Student: A phenylalanine sits in a loop amid the largely charged helices of this site, on an HTH tetR-type domain-containing protein from Solitalea. Our starting design is a 63-residue minibinder.

The target sequence is MKQQVADKRQSILNSSLEIITEHGFHGSSMKIIAEKAGVASGTVYLYFKSKDELINELFLEIRRRINDVVQNSFDEEEEYKKNFANVWHSLYDFYLNNLQVFRFIEQYSSSPFIVETTKRKGEKILAPVYEILGMGIDQGYLKPMHSTALLSLVYGPIVALVRFHQTNEINLNEDVLIDEIIESCWLGVKK

The starting binder is SEMREKQFLLRLRILRKMAYDQLKRLEESGGFDPEKARKIIEKAIESMKDALEVYEELIALEQ

The predicted pose of the binder on its target:
Amino acid sequence: MKQQVADKRQSILNSSLEIITEHGFHGSSMKIIAEKAGVASGTVYLYFKSKDELINELFLEIRRRINDVVQNSFDEEEEYKKNFANVWHSLYDFYLNNLQVFRFIEQYSSSPFIVETTKRKGEKILAPVYEILGMGIDQGYLKPMHSTALLSLVYGPIVALVRFHQTNEINLNEDVLIDEIIESCWLGVKK
Amino acid sequence: SEMREKQFLLRLRILRKMAYDQLKRLEESGGFDPEKARKIIEKAIESMKDALEVYEELIALEQ
Repeated sequence: MKQQVADKRQSILNSSLEIITEHGFHGSSMKIIAEKAGVASGTVYLYFKSKDELINELFLEIRRRINDVVQNSFDEEEEYKKNFANVWHSLYDFYLNNLQVFRFIEQYSSSPFIVETTKRKGEKILAPVYEILGMGIDQGYLKPMHSTALLSLVYGPIVALVRFHQTNEINLNEDVLIDEIIESCWLGVKK
Repeated sequence: SEMREKQFLLRLRILRKMAYDQLKRLEESGGFDPEKARKIIEKAIESMKDALEVYEELIALEQ
């Protein structure tokens, strides 16, 4: 029962991600999302009261997936530099293998469809990213700079590379190339 | 789940380390100001409460 409920909710969220990124928010309906998810329209309304609620819950689900990538790739027993490289590489791999998630972030994360309470909840879910960077500053591994600026220097290159991959301007399948990019990012932010 | 518990405990250990390091730097910067120390501790407690809230919500979603 509990596992089956979780499976249906997740299926609806996955289907909404696909439908919204392909047709836009206004070109999507709860009926079309239900059909893609393989459930009756009434079933979708058991989980989400409206399309607006569904998009806000999809935003939070994406924040949870990103948090899982970050926290699961971080090993407290490893040196900070190795953790930096592992987290960076894992986020890169996640976006490369989940381009619908990347497109949703690019189109909807700052949109008026995501309400303020949802944005604040999403910030709490992603707080570990800033806490890991803050620890790096506090322990002398990273340059002491504004945390958002630091995030821009480490995260920005991932976003740009995935975007160029989508446009076929770069082939990102070389591990040696990615290791060189990670090292360049590290050298740019290390103390 | 076991994954959620491990993530929560890791986050708490990081927050503890940050609070300790910030208090140590306050001591080193020319004297231990109790009001600055209070702010560091209160921020750490708020962050830990937020971490617990997130953990509880993640567990609820799995049920």

How do they meet?

Tutor: All structures and outcomes here are computed, not measured. That phenylalanine is the target's F74, and L10 and I14 of the binder's first helix rest against it. This helix also reaches the target's acidic D68, E76, E131 and D138, while the second faces its basic R64, K121 and K124. We compare each candidate with the reference, the best design so far.

Student: What does R25→N do in the binder's first helix?

Tutor: It is predicted to improve binding. R25 lies against the target's D138, forming a salt bridge and a hydrogen bond to its backbone. N25 keeps only the backbone bond, and the binder's D21 gains a hydrogen bond to the target's Q139. The compact amide may let this stretch settle more comfortably. This candidate becomes the reference.

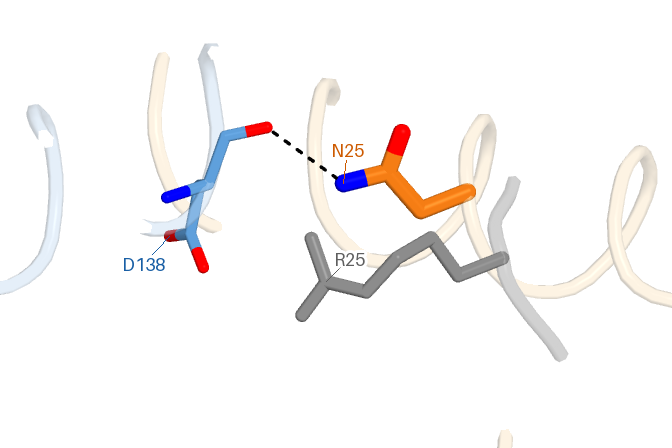
R25→N beside the target's D138, with the old side chain gray, the new one orange and target residues blue. Dashes in these pictures mark polar contacts in a single prediction; some don't hold up in repeat predictions, and the text doesn't count them.

Student: And E62→H, near the end of the second helix?

Tutor: That brings a large predicted loss. E62 has no lasting contact with the target, yet with histidine the binder cannot be placed reliably. The contacts don't explain why. E62 stays.

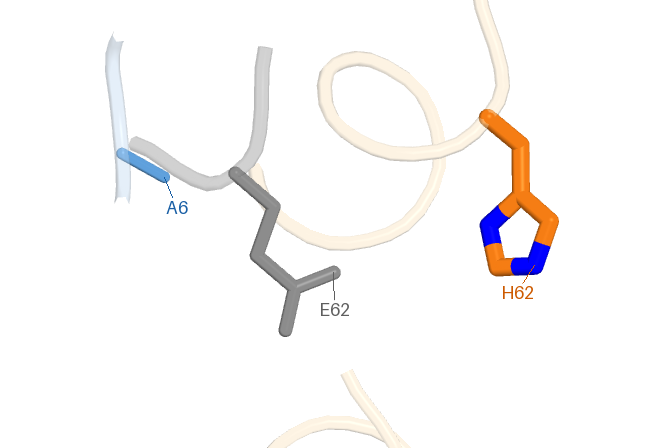
E62→H laid onto the reference pose, with the target's A6.

Student: What about E62→K?

Tutor: The modelled interaction gets much weaker, again without a dependable placement. Both replacements remove a negative charge, so perhaps that charge supports the binder's helix or its overall attraction to the target. The reference stands.

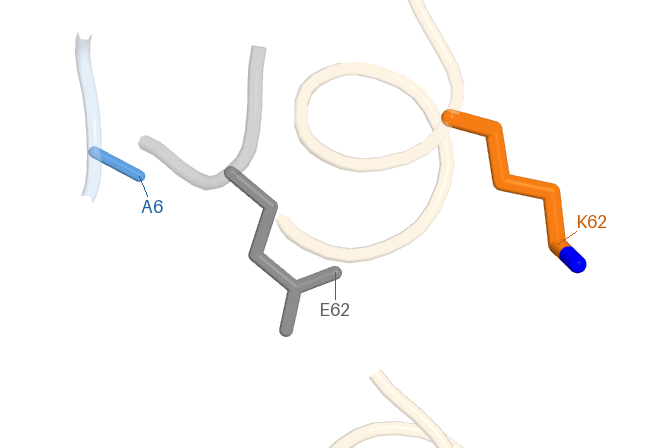
E62→K laid onto the reference pose, with the target's A6.

Student: How does V54→W fare, also in the second helix?

Tutor: It is inferior by the score. Valine nestles against the target's K124 and I125, whereas tryptophan keeps only I125. The binder's R11 gains contact with the target's E131, but its E53 loses the salt bridge to K124. The bulky ring probably disturbs the fit around that lysine, so we keep valine.

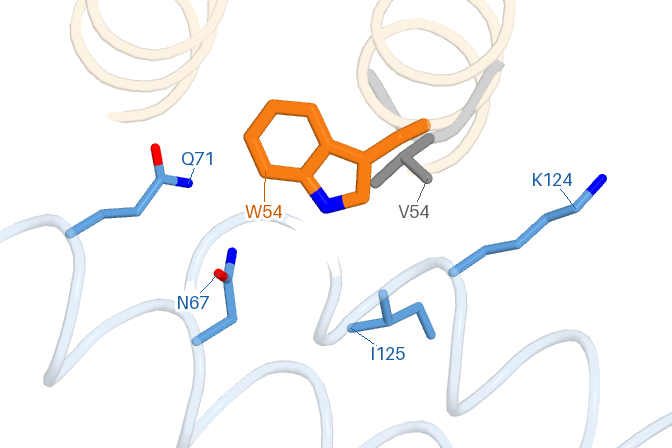
V54→W with the target's N67, Q71, K124 and I125.

Student: Back in the first helix, what follows from Q22→K?

Tutor: Predicted binding is about the same. Both side chains lie against the target's D138, glutamine with a hydrogen bond and lysine with a salt bridge. One polar link seems as useful as the other, and Q22 remains.

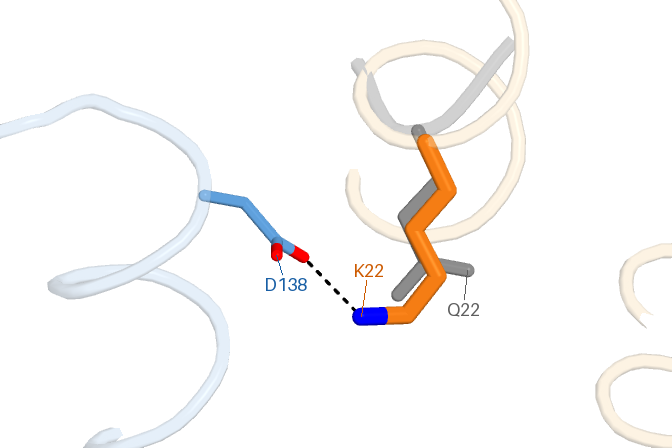
Q22→K beside the target's D138.

Student: And Q7→L, earlier in that helix?

Tutor: The score hardly moves. Q7 hydrogen-bonds to the target's D68 and N72 and leans on Q71. Leucine touches all of them and adds a hydrogen bond to Q71 that involves backbone. Close packing may make up for the missing amide, but the change is not adopted.

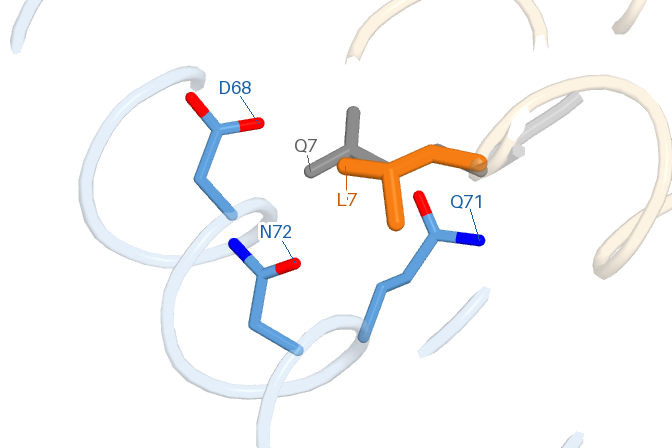
Q7→L among the target's D68, Q71 and N72.

Student: What happens with N25→Q?

Tutor: It is predicted to impair binding severely. N25 hydrogen-bonds to the backbone of the target's D138, while the glutamine candidate has no trustworthy arrangement to inspect. The extra methylene might misplace the amide, but length alone cannot be the reason, since the longer arginine makes that bond too. We retain asparagine.

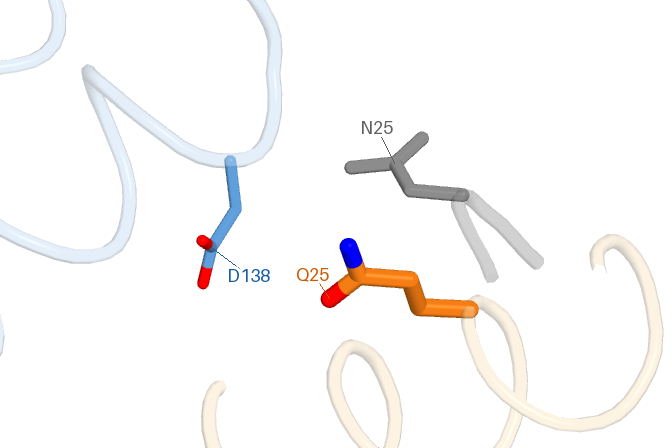
N25→Q laid onto the reference pose, near the target's D138.

Student: What about R4→N, near the binder's start?

Tutor: The predicted loss is large. R4 forms a salt bridge with the target's D68, and with asparagine the binder's position becomes uncertain. A short, neutral side chain cannot supply that pairing, which suggests that the arginine anchors this end of the helix. R4 stays.

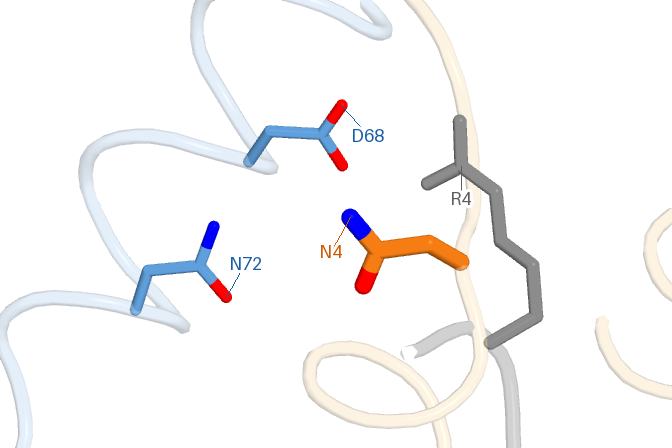
R4→N laid onto the reference pose, with the target's D68 and N72.

Student: And next door, M3→Y?

Tutor: The modelled interaction gets weaker. Methionine only grazes the target's D68 and N72. Tyrosine presses against N72 and hydrogen-bonds to it, while the binder's Q7 loses its own bond to N72. The new contact may merely displace an existing one, though that need not explain the whole loss. We keep M3.

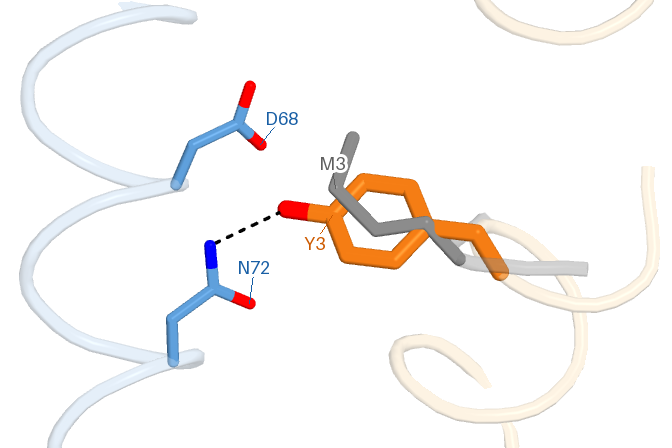
M3→Y near the target's D68 and N72.

Student: How does L58→D come out in the second helix?

Tutor: It gives a predicted gain. Leucine rests against the target's R64, and aspartate forms a salt bridge with it instead. A negative charge plausibly suits this arginine better than a hydrocarbon does. The reference now carries R25→N + L58→D.

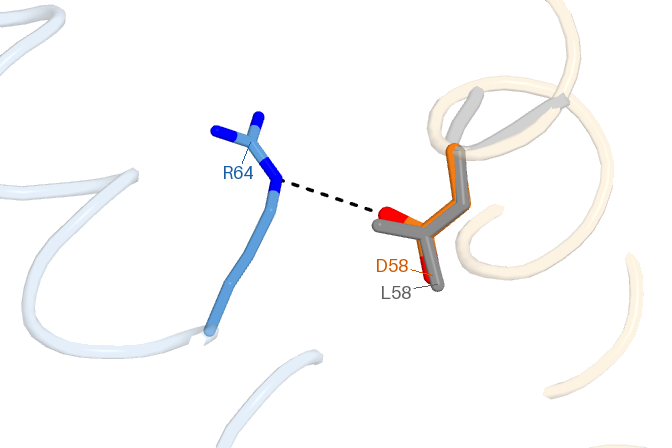
L58→D beside the target's R64.

Student: What does D21→S do in the first helix?

Tutor: It is level with the reference by the score. Serine gives up aspartate's hydrogen bond to the target's Q139 and touches D138 instead. Meanwhile the binder's I14 gains contact with the target's E131, and its K17 pairs with E76 and settles against M135. These shifts may offset the lost bond. D21 remains.

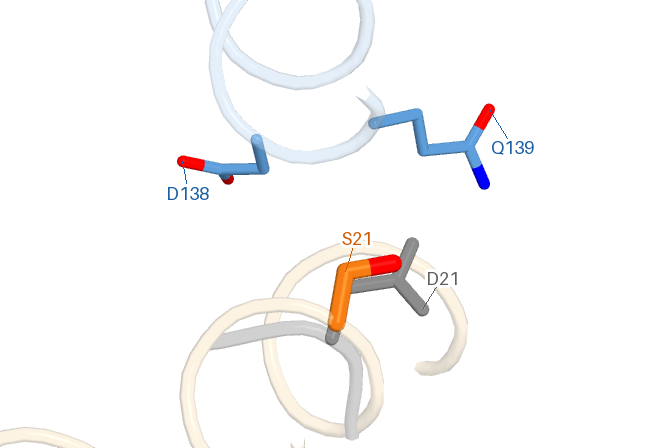
D21→S with the target's D138 and Q139.

Student: And K17→N, a turn away?

Tutor: There is no appreciable predicted difference. In the reference, K17 just brushes the target's M135 and Q139, and asparagine makes no persistent contact. There seems little to lose here, and we leave the lysine in place.

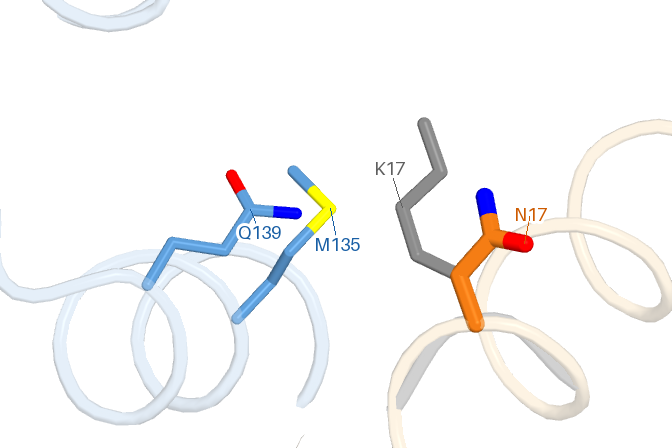
K17→N near the target's M135 and Q139.

Student: What about its neighbour, with M18→F?

Tutor: That change is predicted to impair binding. Methionine lies across the target's E131, G134 and M135. Phenylalanine keeps E131 and M135 but leaves G134 for F74 and I132, and the binder's Q22 stops resting against D138. The rigid ring may shift the helix out of a better fit. It is not carried forward.

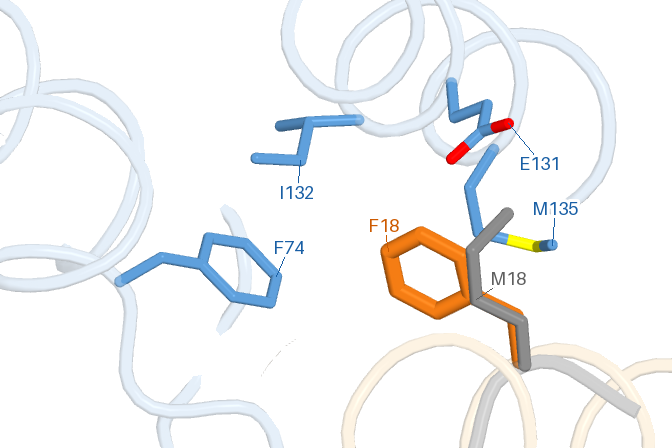
M18→F with the target's F74, E131, I132 and M135, the old binder laid onto the new pose.

Student: How does S47→T fare in the second helix?

Tutor: It brings a predicted loss. Serine and threonine both only skim the target's E131, so the contacts offer no explanation. Branched threonine is generally less comfortable in a helix, which might contribute. S47 stays.

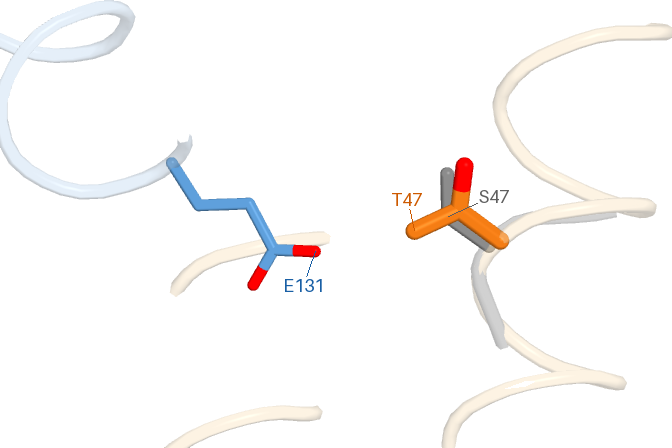
S47→T near the target's E131.

Student: And M18→R?

Tutor: The modelled interaction gets stronger. Arginine preserves methionine's contacts with the target's E131, G134 and M135 and adds a salt bridge to D138. The binder's I14 gains contact with M135, although its Q7 loses the bond to N72. Like methionine and unlike phenylalanine, arginine is long and flexible, which probably lets it follow this surface while delivering a charge. The change joins the reference.

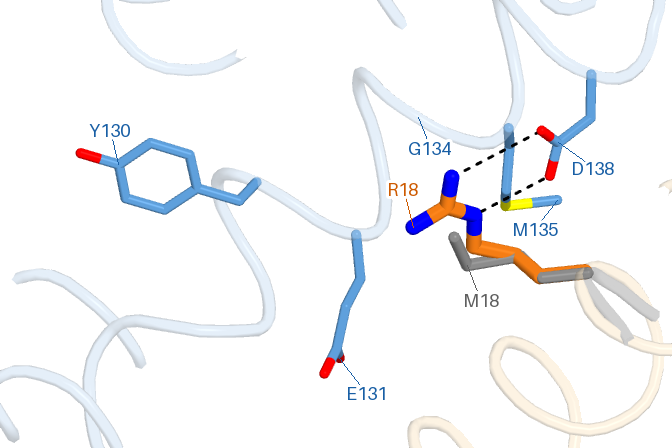
M18→R with the target's Y130, E131, G134, M135 and D138.

Student: What comes of D58→E?

Tutor: Predicted binding is essentially unchanged. Glutamate lies against the target's R64 without aspartate's salt bridge, and the binder's Q7 regains its bond to N72. Having an acid near R64 may matter more than the exact pairing. We keep D58.

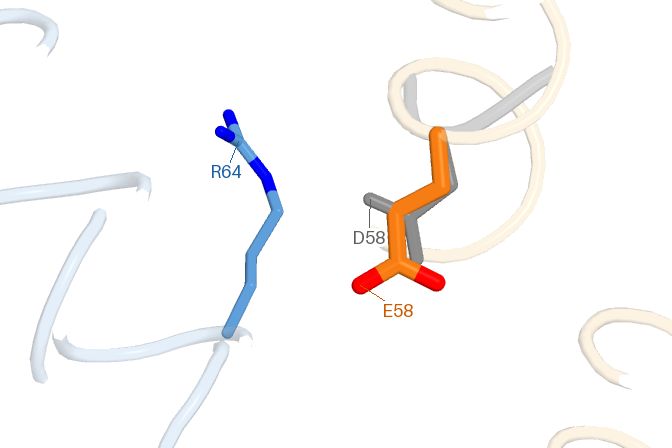
D58→E beside the target's R64.

Student: And E53→Q, in the same helix?

Tutor: It is about equal by the score. The salt bridge to the target's K124 becomes a hydrogen bond. The binder's D50 also pairs with that lysine, which may make the charge at 53 dispensable. E53 remains.

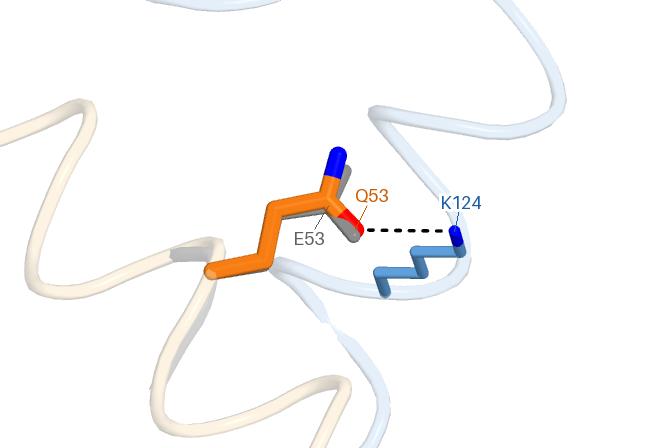
E53→Q beside the target's K124.

Student: Which design is best overall?

Tutor: The one carrying M18→R + R25→N + L58→D. It is far superior to the start by the score, and its interface is predicted with confidence.

Its sequence is SEMREKQFLLRLRILRKRAYDQLKNLEESGGFDPEKARKIIEKAIESMKDALEVYEEDIALEQ

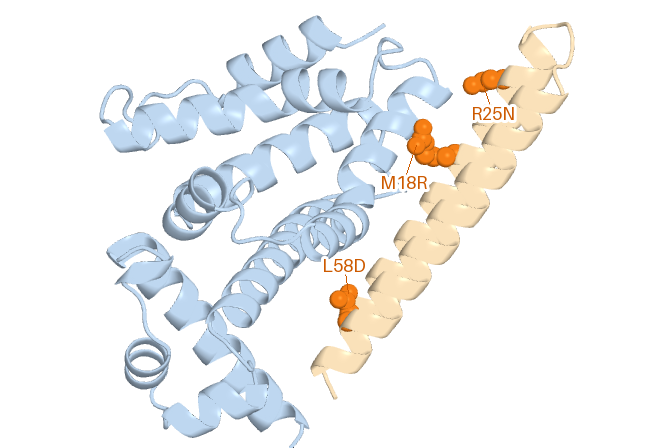
The final complex, with the target pale blue, the binder pale orange and the side chains that differ from the start as orange spheres.

Student: So what does this target want from a binder?

Tutor: The predictions favor a first helix that combines a nonpolar patch with well-placed positive charges. The binder's L10 and I14 cover the target's F74, while R11 and R13 pair with its E131 and E76, although no candidate varies those positions. Arginine is favored at 4, facing the target's D68, and at 18, where a flexible chain crosses G134 and M135 to reach D138. Asparagine does best at 25, against the backbone of D138.

On the second helix, the predictions favor acids facing the target's basic residues: aspartate or glutamate at 58 for R64, with D50 and E57 meeting K124 and K121 in the model. A compact valine suits 54, against the target's K124 and I125. Binder positions 7, 17, 21, 22 and 53 tolerate the replacements tried.

The predictions argue against the aromatic rings tried at 3, 18 and 54, asparagine at 4, glutamine at 25 and threonine at 47. They also argue against replacing E62 with histidine or lysine, even though it has no stable partner on the target.